Student: Here is the target, a bacterial dTTP/UTP pyrophosphatase: MKRKSIPIILASSSPRREKLLQQLNLKFRVEKVEVDESRLKGERPIQMVKRLAMMKLVKAISHSVEGVIITADTIVVLNNEVLGKPSTKKDAFKTLKKLSGKRHFVYTGFAVYNTFTNKLVNSYEKTSVYFRKMSNAEIQDYINTGSPMDKAGAYGIQDDFGAVFIQKICGCYYNVVGLPLTKVYRAIQEVSI

And here is the starting minibinder, 63 residues long: QTSANVGRFLLDYVEYIFRGAAARGAADGDDEAEEALDAMDIVVEFNPNSGTYTVTYRPRELQ

Where do they meet?

Tutor: The binder's first helix lies against the target helix bearing K50, R51 and M54, and its first strand pairs with target L120 and N122. Charged target residues, including R44, K183 and R186, flank the site. All structures and binding effects here are computed, not measured.

Student: Take the start as our reference, the best design so far. In the first trial, E to Q at binder position 61 would impair recognition. True?

Tutor: Not true; predicted recognition stays steady. E61 forms a salt bridge with target R186, while glutamine finds no lasting partner, so that bridge seems dispensable. The reference stays.

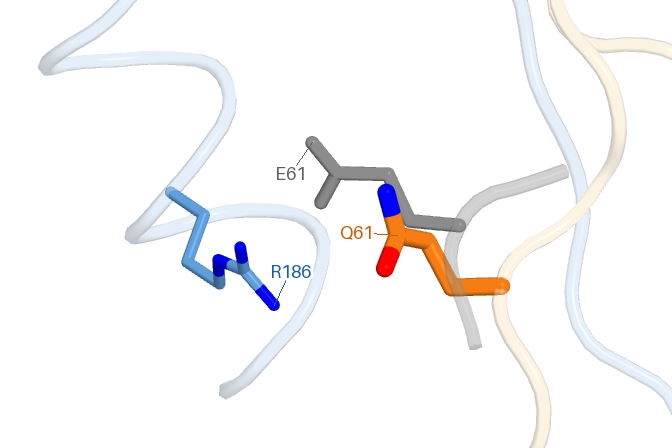
E to Q at position 61 beside target R186, with the old side chain gray, the new one orange and the target blue. In every panel, a dashed line is a polar contact in that particular model; only those that persist from model to model count as bonds in the text.

Student: Is M to H at position 40 worth synthesizing for tighter binding?

Tutor: No, it is predicted to bind worse. The backbone of M40 hydrogen-bonds to target K50. The histidine variant cannot be placed reliably, so contacts offer no explanation.

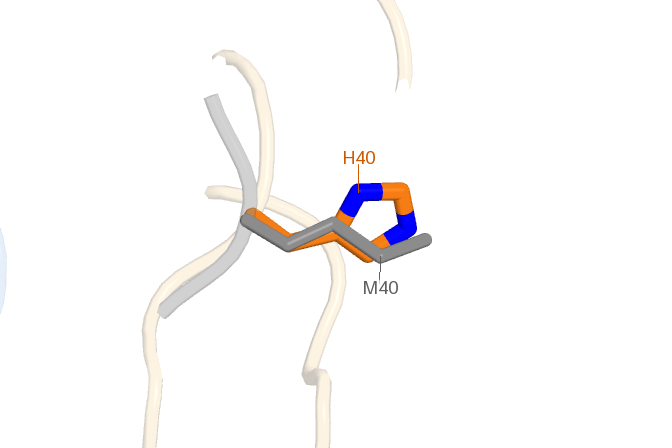
M to H at position 40, with no target residue near enough to show.

Student: Does R to Q at position 60 improve on the reference?

Tutor: Yes, the predicted improvement is large. In this loop, arginine sits near target K183, another positive charge. Glutamine hydrogen-bonds to target S123, K183 and the backbone of Y124, and rests against Y124. Trading repulsion for polar partners probably explains the gain. Binder A22 also picks up target L40 and E43. This becomes the reference.

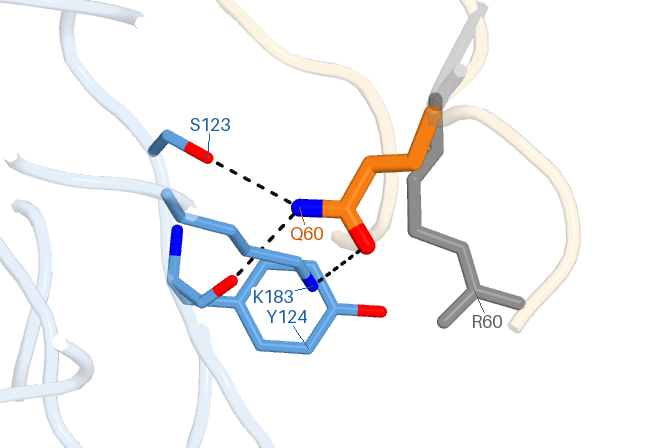
R to Q at position 60, with target S123, Y124 and K183.

Student: D to W at position 38 would impair recognition. True?

Tutor: Not true; modelled recognition is about the same, so the reference stands. Tryptophan keeps the second helix's contacts with target I46, Q47 and K50 but forfeits the salt bridge to R44. Binder D31 and E35 now bridge to that arginine, perhaps compensating.

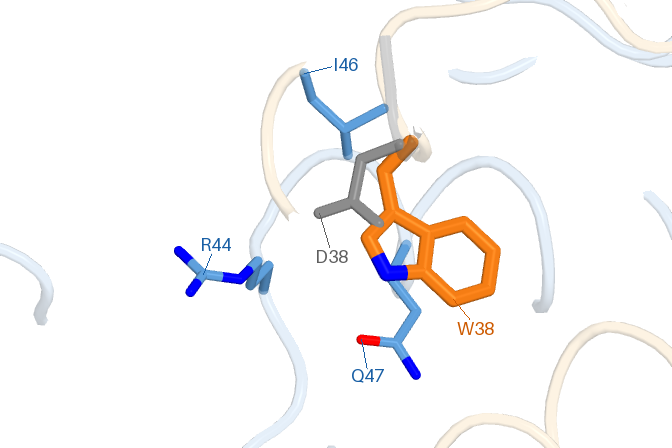
D to W at position 38, with target R44, I46 and Q47.

Student: Is F to Y at position 18 worth making?

Tutor: Likely so, as predicted binding improves. The ring still lies against target Q47, K50 and R51, and tyrosine, with its added hydroxyl, gains a hydrogen bond to target N122, a plausible source of the benefit. Y18 joins Q60 in the reference.

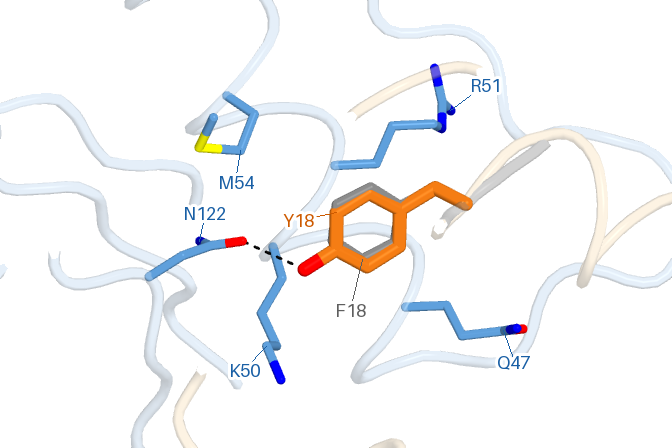
F to Y at position 18, with target Q47, K50, R51, M54 and N122.

Student: On this reference, is D to W at position 38 an improvement?

Tutor: No, it is a predicted step backward. The bridge to target R44 goes again, now with no new bridges to replace it. Binder L11, Y13 and V14 also lose contact with target V58, L120 and R51, respectively. A substitution's cost can depend on its background.

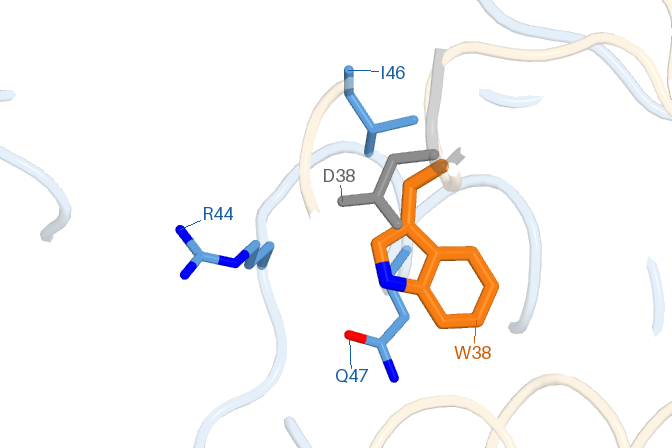
D to W at position 38, beside target R44, I46 and Q47.

Student: I to T at position 42 would impair recognition. True?

Tutor: True, and severely, in the prediction. The backbone pairing with target N122 survives, but binder Y13 loses its packing against target L120 and its hydrogen bond to N122. Isoleucine may support that neighborhood in a way the smaller, polar threonine cannot.

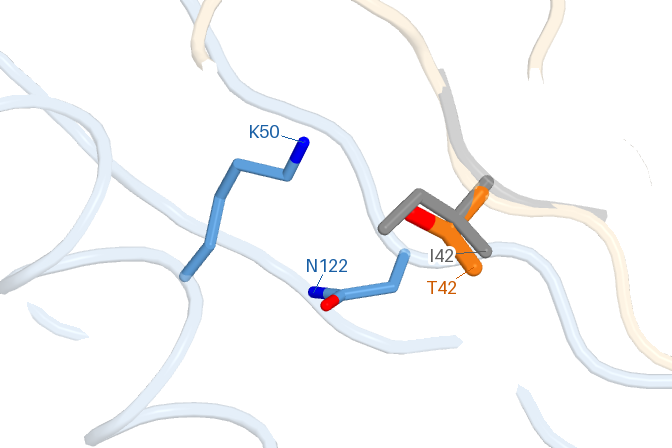
I to T at position 42, with target K50 and N122.

Student: Would V to W at position 44 be worth synthesizing?

Tutor: No, weaker binding is expected. Both residues touch target L120 and pair with its backbone, but binder Y13 loses its own contact with that leucine. The bulky indole may crowd it away.

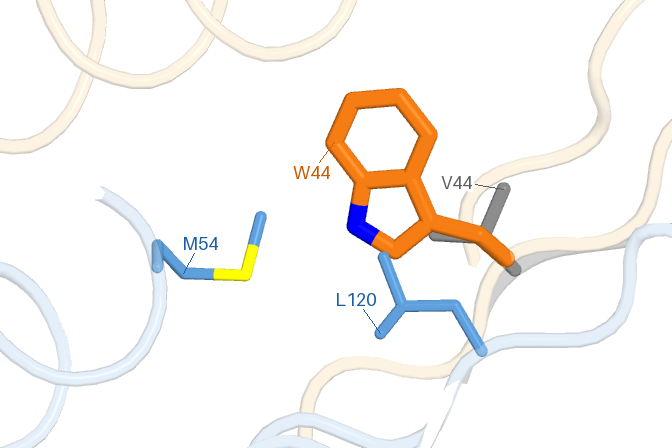
V to W at position 44, with target M54 and L120.

Student: Does Y to E at position 18 beat the reference?

Tutor: No, they are predicted to be roughly equal. Glutamate gives up tyrosine's contacts and only grazes target L40. The binder shifts, losing some helix contacts while its V6 reaches target L57 and its F9 reaches M54 and L120. That repacking may offset the loss. Y18 stays.

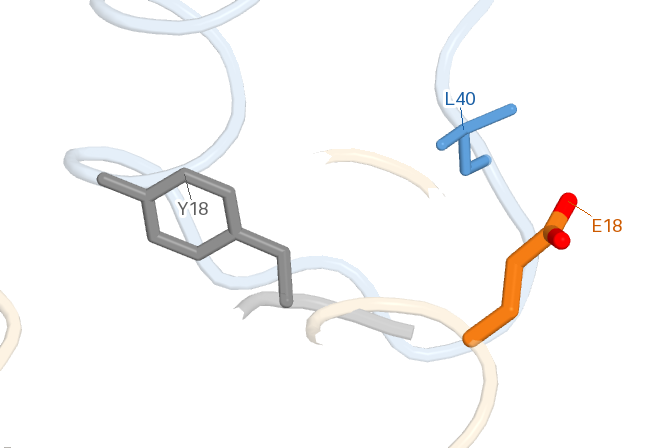
Y to E at position 18 near target L40, with the old binder overlaid on the new pose.

Student: L to Y at position 10 would impair recognition. True?

Tutor: Not true; predicted recognition improves. Leucine touches target L57, whereas tyrosine reaches M54, Y113 and L120. The larger ring seems to suit this mostly nonpolar patch spanning the target's helix and strands. Binder S3 also gains a hydrogen bond to the backbone of target I61. Y10 is carried forward.

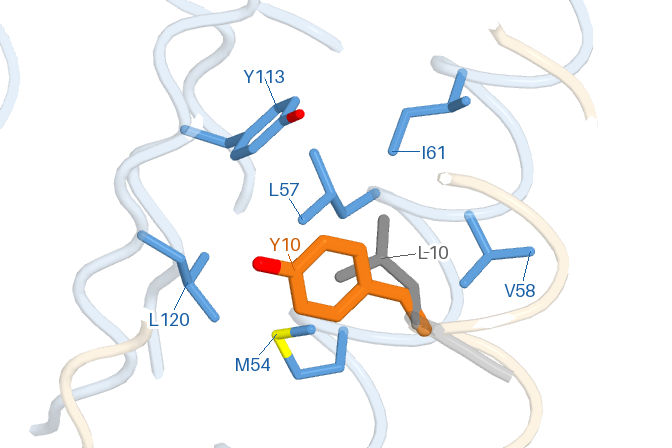
L to Y at position 10, with target M54, L57, V58, I61, Y113 and L120.

Student: If I want tighter binding, should I make V to I at position 43?

Tutor: No, computed binding is worse. Valine only skims the target, while isoleucine settles against target V121. However, the binder shifts and its Y10 loses target Y113 and L120, so the extra carbon may cost better packing elsewhere.

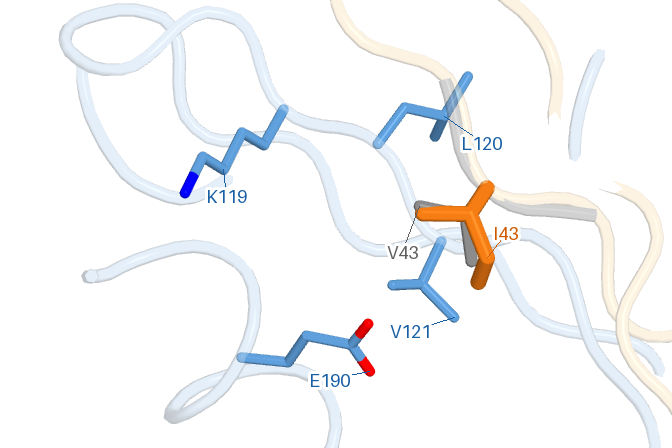
V to I at position 43, with target K119, L120, V121 and E190.

Student: Is Y to R at position 57 an improvement?

Tutor: No, it is predicted to be far worse. Neither residue on this second strand holds a contact with the target, yet binder A26 loses target K41, and binder D30 loses its bridge to R44. Tyrosine might support the binder's fold, but the contacts leave the size of the drop unexplained.

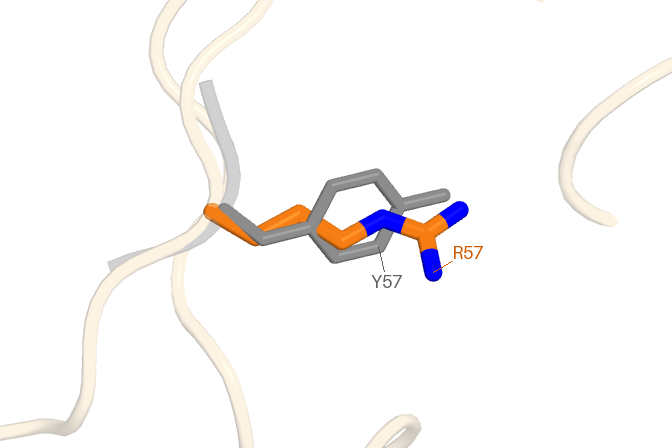
Y to R at position 57, with no target residue near enough to show.

Student: F to A at position 46 would impair recognition. True?

Tutor: Not true; it holds steady in the model. Phenylalanine just brushes target N118, while alanine sits against it and pairs with its backbone. The ring appears unnecessary, though the reference keeps it.

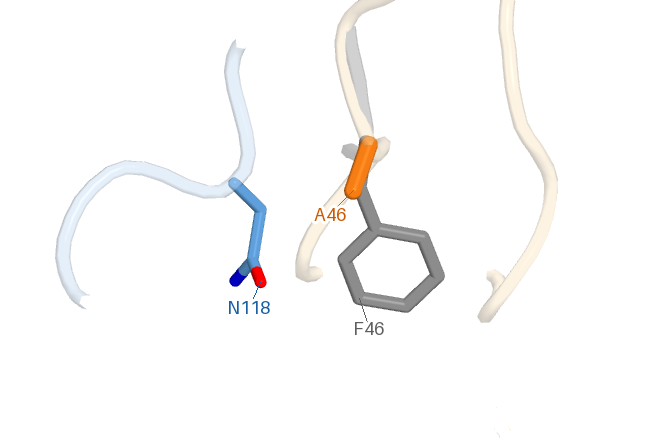
F to A at position 46, with target N118.

Student: Is E to W at position 34 worth synthesizing?

Tutor: No, it is expected to bind less well. Tryptophan leans on target R44, which glutamate hardly reaches, but binder L11, Y13 and A22 lose target V58, L120 and L40, respectively. Those losses may outweigh the new contact.

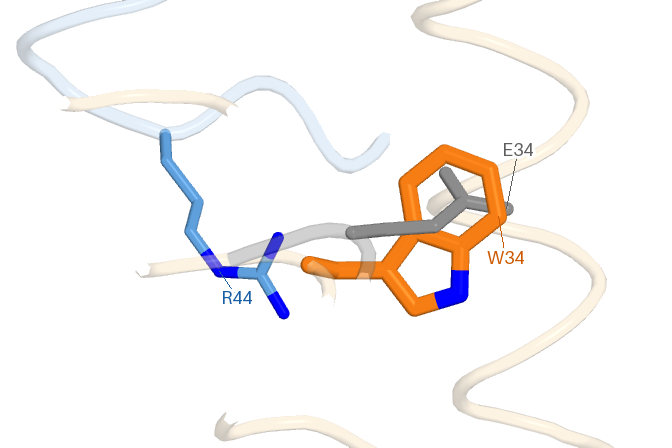
E to W at position 34, with target R44.

Student: Does D to Q at position 41 improve on the reference?

Tutor: No, the prediction is about level. Glutamine still touches target S123 but lacks aspartate's hydrogen bond to it, and binder Q60 loses target Y124. Those contacts seem not to be decisive, and D41 stays.

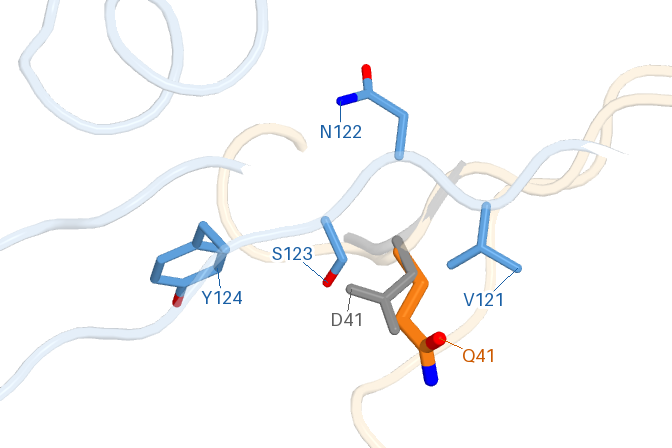
D to Q at position 41, with target V121, N122, S123 and Y124.

Student: Is E to D at position 34 worth making?

Tutor: No, predicted binding weakens. The shorter acid contacts target R44, but binder D30 and E35 lose that arginine, and binder A26 loses target K41. As with tryptophan, closer contact here seems to come at the expense of other contacts.

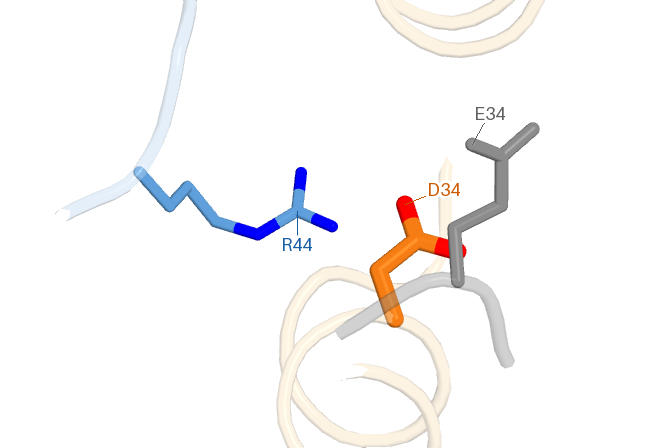
E to D at position 34, with target R44.

Student: Which design comes out best overall?

Tutor: The one combining L to Y at position 10, F to Y at position 18 and R to Q at position 60. It is predicted to bind far better than the start, with a confidently modelled interface: QTSANVGRFYLDYVEYIYRGAAARGAADGDDEAEEALDAMDIVVEFNPNSGTYTVTYRPQELQ

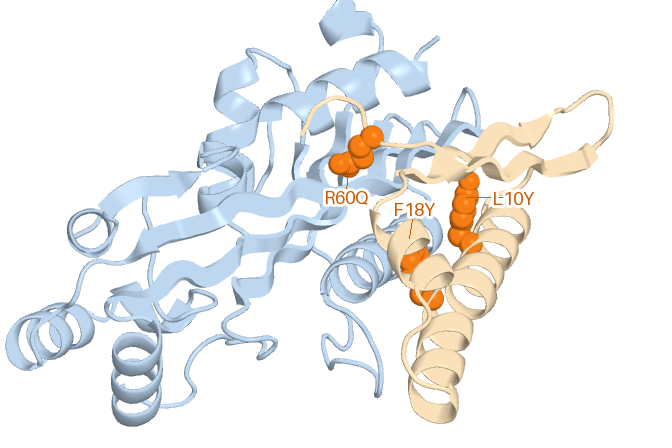
The final complex, with the target pale blue, the binder pale orange and the substituted side chains as orange spheres.

Student: So what does this target want from a binder?

Tutor: The predictions favor a first helix that covers the region around target M54, with tyrosine at binder position 10 alongside Y13 and V14. Tyrosine also beats phenylalanine at 18, although glutamate does about as well in a shifted pose. They favor strand pairing with target L120 and N122, keeping isoleucine at 42 and compact valines at 43 and 44. Position 60 suits a neutral hydrogen-bonding side chain, and binder acids such as D30 and D38 complement target R44.

They argue against positive charge near target K183, threonine at binder position 42, and extra bulk at 43 or 44. They also favor leaving binder E34, M40 and Y57 alone, since even a side chain with little target contact can be costly to change.